# Reshaping an antibody interface with a tail tube protein

The target was the tail tube GTA-gp10-like protein from Pseudomonadota.

Target sequence: MKPFRGETRFNALSQDWVLLFDFNALALFEEERGVPALDVIAALEDEDKPPRISDLRLLLWVGLVRHQPEVTLQQAGDIMSEAPTALMEGISAALPPAPTKGRGKGKGTQRGK

Starting antibody Fv, numbered sequentially along each chain: VH: QVQLLESGAELARPGASVKLSCKASGYNFTISEMQWVRQRPGQGLEWIGAIDPVDGETRYSQKFKGKATLTADTSSSTASMQLSSLASEDSAVYYCARGPSRNDYWGQGTSVTVSS VL: DIQMTQSPSSLSASLGGKVTITCKANQDINKRVAWYQHKPGKGPRLLIYYASRLQSGISSRFSGSGSGRDYSFSISNLEPEDAATYYCLQYYDEPWTFGGGTKLEIK

This is the structural model for those sequences.
């Protein structure tokens, strides 16, 4: 099977994982948290109000569930510890980069994608 | 179908403790935090705190630190709140709600009455 | 703590009519507002989240709008079952705080 565009593959917990942020993953995140996933992703640059760790764990989990439907939130948390770049790599692979130069209503941060 | 079933009404003396339970069904208990909210007679809703069922991490409104203790048991899909050192102002209806943010499903409420 | 000032505290309206309730936050809360219906003896029922998004299974007679500090909630084509107390909730920052409530009576 050809890989879907936007898939990220990594090893953690002695197994291989496939991470994909499709529309269903983003919708599941919003359904569970009551905020768009993109708002949480944008908040990664916000030093005054960064995302909650549990929101990042859920974000990772929704990206894993399509290819690993048995994945648990405990495993998602353990993956964040063992492979700390996997979430950001998955976001970069599946989602277009947001404009990051400039100031929002809060404190601006300078960062590239 | 998501359901949150709370334990029955409690009558307690001042200084006692009670433990309220909230049994979840119809969803993966670990996906959402469990929130607790109270309503005193004739008053609005107050947030008490939340528990992450994955690791047991708790957060409390400052008003309820030392008063409320939240726990969760994933094997029974049950969240619990212990209220300690009860006083008459703790008489209220206590709700559990599935969170963490918008609280989309709520229990029916547990009435706690503290009488001297 | 973020304060939510809800207006009015009570209101009376006729069947088939429309009502609007407002909440104003004391700071920008970036649409992290939910609206609940609460009837005695029952748990609150989520109607609207993220200022304007309708919860699954809720009638489109309910709507919400707003941004920044200023948020509104409306019920159109009022039915007898709409008699209840309505609350806004901010979920921008802990402690999460509710508006004071609006008791709606249907004439």
């Amino acid at each position: 099977m050809k890989p879907f565009r936007g898939e990220t593959r990594f090893n953690a917990l002695s197994q291989d994982w496939v991470l994909l942020f499709d529309f269903n993953a983003l919708a599941l995140f919003e359904e569970e948290r009551g905020v768009p996933a993109l708002d949480v992703i944008a908040a990664l640059e916000d030093e005054d109000k960064p995302p909650r760790i549990s929101d990042l764990r859920l974000l990772l989990w929704v990206g894993l569930v399509r290819h690993q439907p048995e994945v648990t939130l405990q495993q998602a948390g353990d993956i964040m510890s063992e492979a700390p770049t996997a979430l950001m790599e998955g976001i970069s692979a599946a989602l277009p980069p947001a404009p990051t130069k400039g100031r929002g209503k809060g404190k601006g941060t300078q960062r590239g994608k | 179908q998501v359901q949150l079933l709370e334990s029955g009404a409690e009558l307690a003396r001042p200084g006692a403790s009670v433990k309220l339970s909230c049994k979840a069904s119809g969803y993966n208990f670990t996906i959402s935090e469990m929130q607790w909210v109270r309503q005193r007679p004739g008053q609005g809703l107050e947030w008490i705190g939340a528990i992450d069922p994955v690791d047991g991490e708790t957060r409390y409104s400052q008003k309820f630190k030392g008063k409320a203790t939240l726990t969760a048991d994933t094997s029974s899909s049950t969240a619990s709140m212990q209220l300690s050192s009860l006083a008459s102002e703790d008489s209220a209806v206590y709700y559990c709600a599935r969170g963490p943010s918008r609280n989309d499903y709520w229990g029916q409420g547990t009435s706690v009455t503290v009488s001297s | 703590d973020i304060q939510m000032t809800q207006s009015p505290s009570s209101l009376s309206a006729s069947l088939g009519g429309k009502v609007t309730i407002t909440c104003k936050a004391n700071q920008d809360i970036n649409k992290r507002v939910a609206w609940y219906q609460h009837k005695p003896g029952k748990g609150p029922r989520l109607l609207i989240y993220y200022a304007s998004r309708l919860q699954s299974g809720i009638s489109s007679r309910f709507s919400g709008s707003g941004s920044g500090r200023d948020y509104s909630f409306s019920i159109s084509n009022l039915e007898p079952e709409d008699a209840a107390t309505y609350y806004c909730l901010q979920y921008y920052d802990e402690p999460w705080t509710f508006g004071g409530g609006t008791k709606l009576e249907i004439k």

None of these binders was made or tested, so every structure and binding effect here is a prediction.

## CDR-H3 and the surrounding charge pairs

The first mutant was VH P100I/VL E94D. VH P100 rested against target R33, while VL E94 only grazed target R52. The pair was predicted to stabilize the complex greatly, and this mutant became the parent.

The new side chains' own contacts did not explain the gain: VH I100 merely brushed target residues 32 to 34, and VL D94 had no lasting partner. Elsewhere, VH D55 gained a salt bridge to target R57, VH S101 settled against target E32, and the hydrogen bond from VH R102 to target E31 became backbone to backbone, though VH S32 lost its bond to target E32. The benefit may have come from this wider reseating.

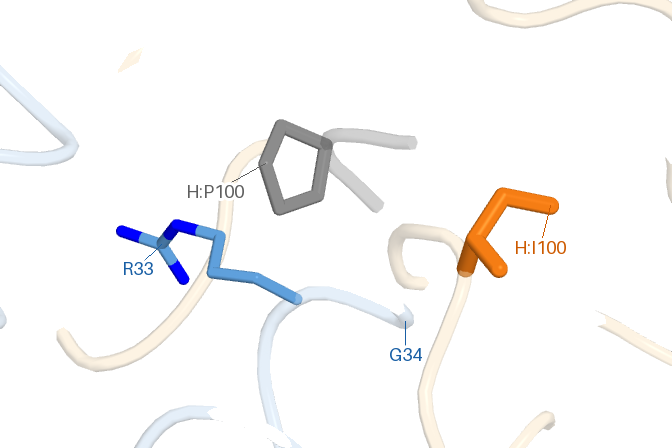
VH P100I beside target R33 and G34, with the old binder laid onto the new pose, the old side chain gray, the new one orange and the target residues blue. Each close-up shows one of several predicted models, with close polar atoms joined by dashes; the text counts only contacts that most of the models share.

VH D52N/VL D93N replaced aspartates that formed salt bridges with target R57 and K49, respectively. The call was that predicted binding fell sharply, so the parent stayed. The mutant could not be placed reliably on the target. Asparagine has nearly the shape of aspartate without its charge, which suggests that charge mattered at one or both sites.

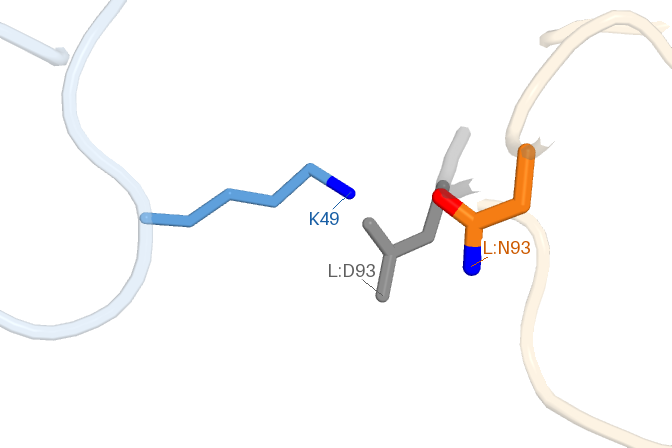
VL D93N shown with target K49.

In VH R102H/VL Y49R/VL Y92N, the old arginine had both a backbone hydrogen bond and a salt bridge with target E31. VL Y49 lay against target G34, and VL Y92 held target K49 by packing and a backbone hydrogen bond. For binding, the combination was predicted to be very harmful. No dependable pose emerged, so the lost charge and aromatic packing were only candidate causes.

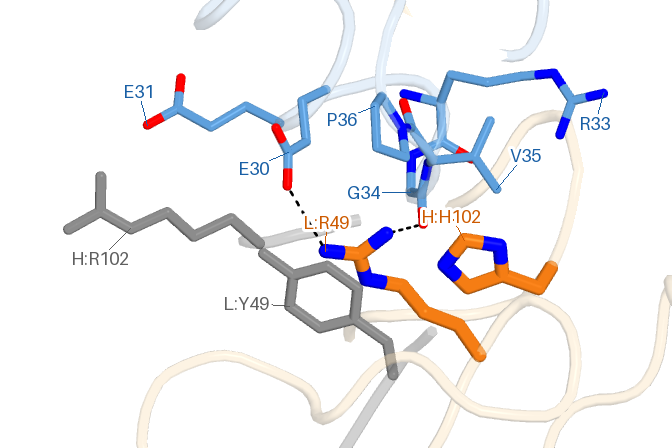
VL Y49R and VH R102H near target E30, E31 and R33 through P36.

VH I31N/VH R98Q/VL Y92R changed an isoleucine nestled against target E32, W61 and L73, an arginine paired with target E32, and the tyrosine on target K49. The modelled outcome was a much less stable complex. VH N31 only skimmed the target, VH Q98 lost steady contact, and VL R92 put a positive charge beside target K49. Weaker hydrophobic packing, a missing salt bridge and repulsion could each have contributed.

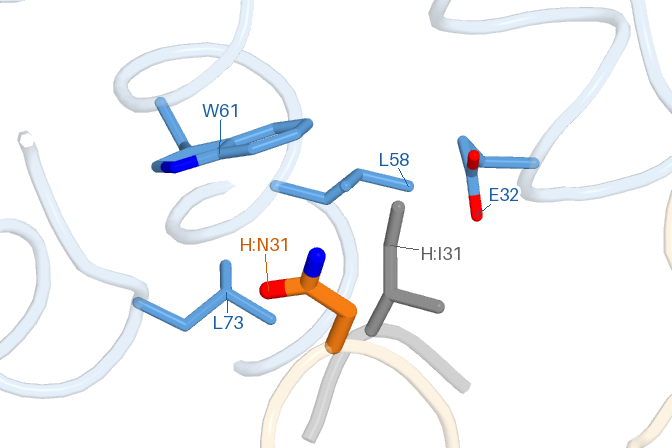
VH I31N among target E32, L58, W61 and L73.

## Packing around target L73 and the G34 loop

VH V54Q/VL Y50K altered a valine that touched target R57, L73 and Q74, and a tyrosine that covered target V35 and P36 while hydrogen bonding to target D39. Predicted binding went far down, and the pose was uncertain. Lysine might in principle pair with target D39, but both flexible, polar replacements were probably poor substitutes for the original packing surfaces.

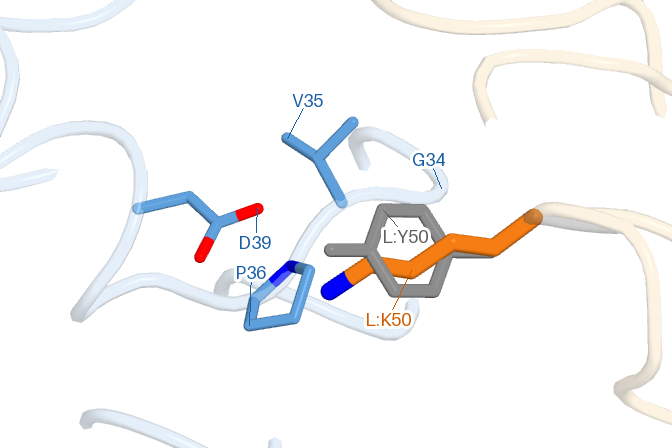
VL Y50K laid onto the parent's pose, with target G34, V35, P36 and D39.

VH S32G/V54A/I100T shrank that same valine, along with a serine lightly touching target R33 and the isoleucine skirting target residues 32 to 34. This was predicted to do considerable harm to binding. VH A54 reached only target L73, and VH G32 and T100 made glancing contacts. New hydrogen bonds appeared at VH S101 and N103, but VH I31 lost its backbone bond to target R33 and VH R102 lost its salt bridge. The smaller side chains may have left the interface underfilled.

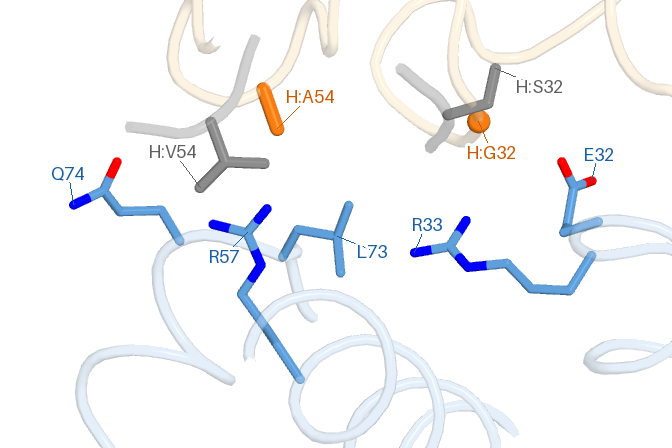
VH V54A and S32G with target E32, R33, R57, L73 and Q74.

In VH T30S/S101L, the threonine had sat at the fringe of target L73 and Q74, and the serine against target E32. The substitutions were predicted to destabilize the complex. VH S30 just reached target L73, while VH L101 leaned on target R33. VH S32 regained its hydrogen bond, but VH R102 lost its backbone bond to target E31, perhaps because the bulkier leucine displaced the loop.

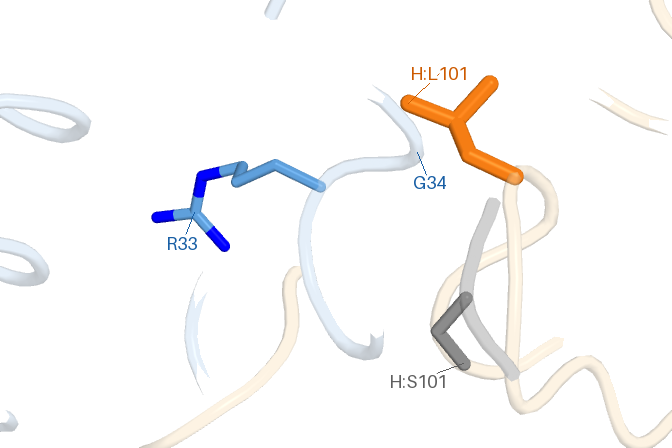
VH S101L near target R33 and G34, with the old binder laid onto the new pose.

VH T30V/VL N30D changed the same threonine and an asparagine with no persistent target contact. The computed call was that binding went down. VH V30 did pack against target L73, and VH S32, S101 and N103 gained hydrogen bonds. However, VL D30 sat near the like-charged target D39, VH V54 left target Q74, and the VH R102 salt bridge disappeared. Repulsion and those losses may have outweighed the gains.

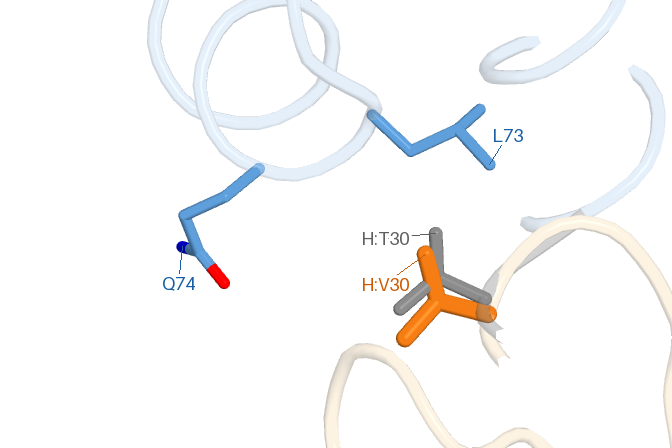
VH T30V beside target L73 and Q74.

## CDR-H3 along target E31 and E32

VH T30R/I100D/R102T replaced the lightly engaged threonine and isoleucine, plus the arginine bound to target E31. The predicted effect on binding was very harmful, with no trustworthy pose to inspect. One plausible reason was that adding an acid and removing a base made CDR-H3 more negative opposite target E31 and E32.

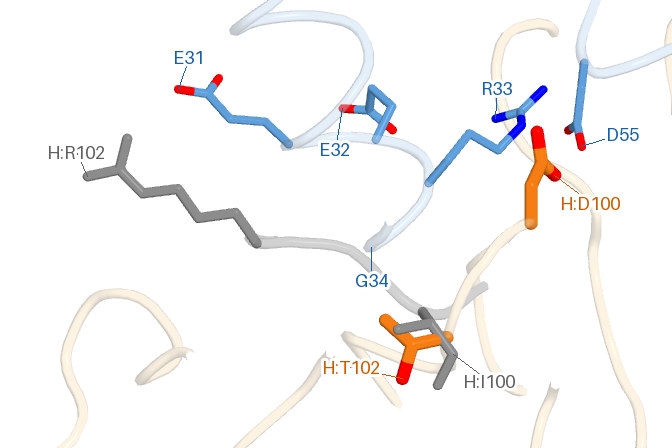
VH I100D and R102T laid onto the parent's pose, with target E31 through G34 and target D55.

VH R102Y/VL Y50E exchanged that arginine again, together with the tyrosine contacting target V35, P36 and D39. The complex was predicted to be strongly destabilized. Its geometry was unresolved, but in the parent's arrangement VL E50 would face the acidic target D39, and VH Y102 could not supply a salt bridge.

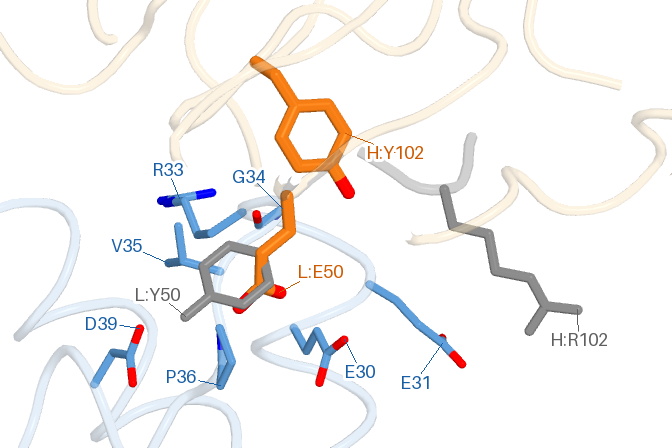
VL Y50E and VH R102Y laid onto the parent's pose, near target E31, V35, P36 and D39.

VH I100D/VH R102H/VL Y92Q affected the faint contact with target residues 32 to 34, the bonds to target E31 and the hold on target K49. Expected binding dropped steeply. Without a reliable pose, contacts could not explain the result, although a more negative CDR-H3 again seemed a poor match for the target's glutamates.

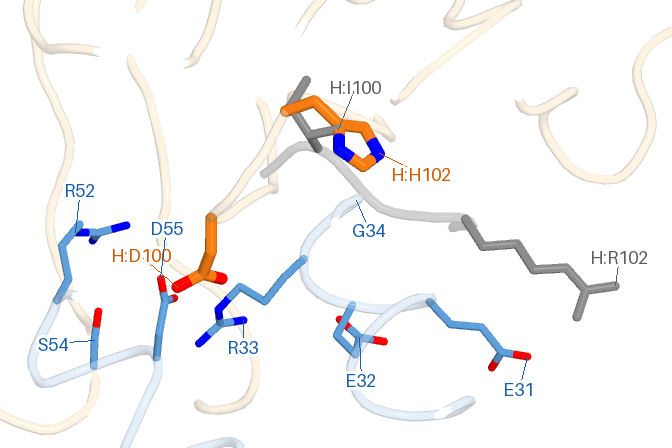
VH I100D and R102H laid onto the parent's pose, with target E31 through G34 and target R52, S54 and D55.

VH I100P/VH N103R/VL N30S restored the original proline in place of the loosely touching isoleucine. VH N103 had only brushed target E32, and VL N30 had no steady partner. For binding, this set was predicted to be beneficial, and it became the new parent.

VH R103 formed a salt bridge and a backbone-to-backbone hydrogen bond with target E31, while VH R102 gave up its salt bridge. VH S101 gained a bond to the target E31 backbone and packing on target R33. Since VH P100 hardly touched the target and VL S30 had no stable contact, the new arginine was a plausible contributor, though it was not tried alone.

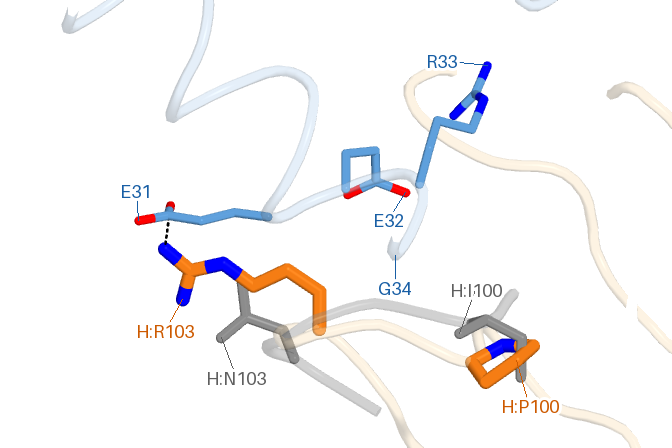
VH I100P and N103R beside target E31, E32, R33 and G34.

## CDR-H1, CDR-H3 and their VL neighbours

VH I31F/VH S32K/VL R53H changed the isoleucine against target E32, W61 and L73, a serine now hydrogen bonded to target E32, and an arginine paired with target E30. The predicted outcome was a far less stable complex. VH F31 kept the packing but lost the backbone bond to target R33, and VH K32 brought a like charge near that arginine. VL H53 made a hydrogen bond in place of the salt bridge. An added bridge from VH R103 to target E32 apparently could not compensate.

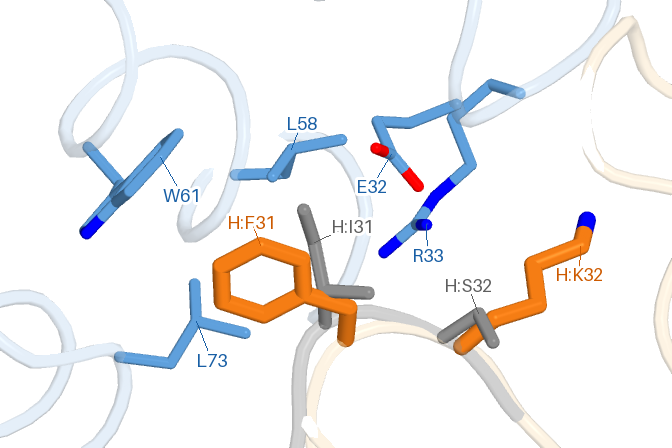
VH I31F and S32K with target E32, R33, L58, W61 and L73.

VH R103N/VL D94E reverted the arginine bound to target E31 and an aspartate without a steady partner. The call here was a large fall in predicted binding. VH N103 lost hold of the target, while VL E94 formed a salt bridge with target R52. VH D55 lost its bridge to target R57, and VH S101 shifted its hydrogen bond from the backbone of target E31 to that of target R33. The interface seemed to have slipped back toward its starting arrangement, through either or both reversions.

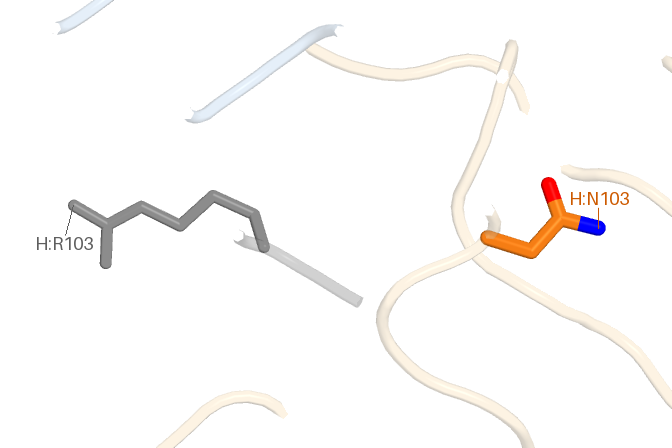
VH R103N, with the old binder laid onto the new pose.

In VH S101T/VL R32F/VL Y91H, the serine had hydrogen bonded to the backbone of target E31 and E32. VL R32 touched target V35 and paired with target D39, and VL Y91 bonded to the target G34 backbone. The set was computed to be very harmful to binding. VH T101 and VL F32 still packed against the target, but the polar contacts at all three positions vanished, as did the backbone bonds from VH R102 and R103 to target E31. Packing alone was probably not enough here.

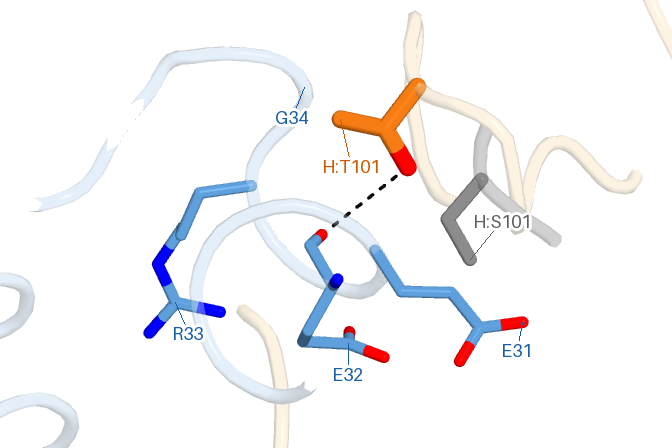
VH S101T beside target E31, E32, R33 and G34.

VH R59Y/VH S101Q/VL Y50Q replaced an arginine pressed against the like-charged target R52, the same backbone-binding serine, and the tyrosine on target V35, P36 and D39. It was predicted to destabilize the complex greatly. VH Y59 kept its packing without the repulsion, VL Q50 found hydrogen bonds to target E30 and G34, and VH E33 and R102 gained contacts. Yet VL Q50 no longer reached target V35 or D39, VH Q101 lacked the serine's hydrogen bonds, and VH R103 lost its backbone bond. Those losses likely counted for more.

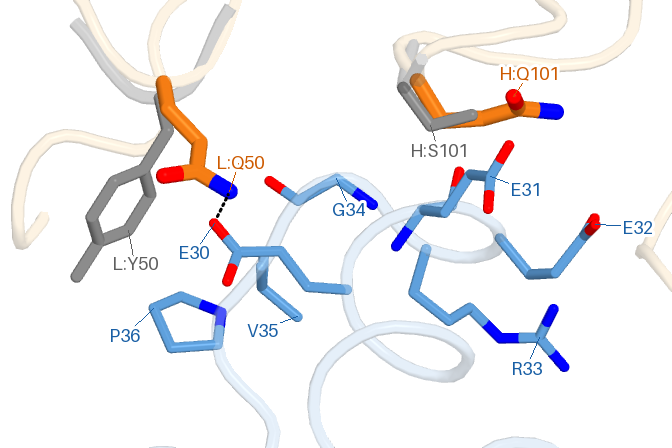
VL Y50Q and VH S101Q along target E30 through P36.

VH I31K/S101L changed the isoleucine beside target W61 and L73 and the serine bonded to target E31 and E32. Predicted binding was far lower, and the parent was kept. No convincing pose was found, but lysine would bring charge to a largely hydrophobic patch, and leucine has no hydroxyl to offer the target's backbone.

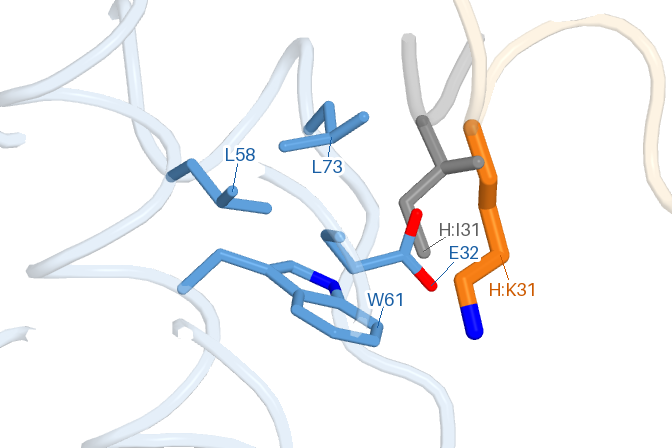
VH I31K among target E32, L58, W61 and L73.

## The interface as a whole

The best design was VH N103R/VL N30S/VL E94D, which was predicted to bind far better than the start and had a confidently modelled interface.

Its sequence: VH: QVQLLESGAELARPGASVKLSCKASGYNFTISEMQWVRQRPGQGLEWIGAIDPVDGETRYSQKFKGKATLTADTSSSTASMQLSSLASEDSAVYYCARGPSRRDYWGQGTSVTVSS VL: DIQMTQSPSSLSASLGGKVTITCKANQDISKRVAWYQHKPGKGPRLLIYYASRLQSGISSRFSGSGSGRDYSFSISNLEPEDAATYYCLQYYDDPWTFGGGTKLEIK

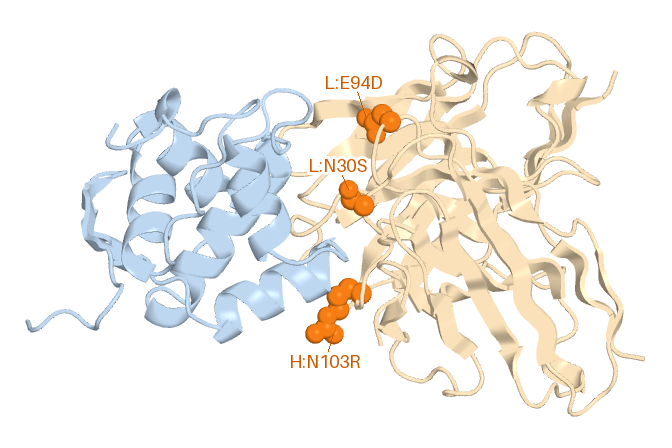
The whole final complex, with the target pale blue, the binder pale orange and the side chains that differ from the start as orange spheres.

Every mutant carried several substitutions, so preferences at single positions are inferences. Along the target's E30 to G34 stretch, the predictions favored a positive CDR-H3 that fitted closely against the backbone. That meant arginines at VH 98, 102 and 103, with small, hydrogen-bonding serines at VH 101 and, in CDR-H1, VH 32.

Around that core, they favored aliphatic side chains at VH I31 and V54, against the patch containing target W61 and L73. Tyrosines at VL 49, 50 and 91 suited the target's G34 to P36 loop, and VL Y92 suited target K49. Complementary charges completed the interface: VH D52 and D55 faced target R57, VH E33 faced target R52, VL D93 faced target K49, and VL R32 and R53 faced target D39 and E30, respectively. Aspartate at VL 94 was present in both improved designs despite making no steady contact.

The predictions disfavored mutants that neutralized those charge pairs, made CDR-H3 more acidic, put polar side chains at VH 31 or 54, enlarged VH S101, or added like charges beside target R33, D39 or K49. New side-chain contacts did not rescue predicted binding when backbone hydrogen bonds to target E31 were lost.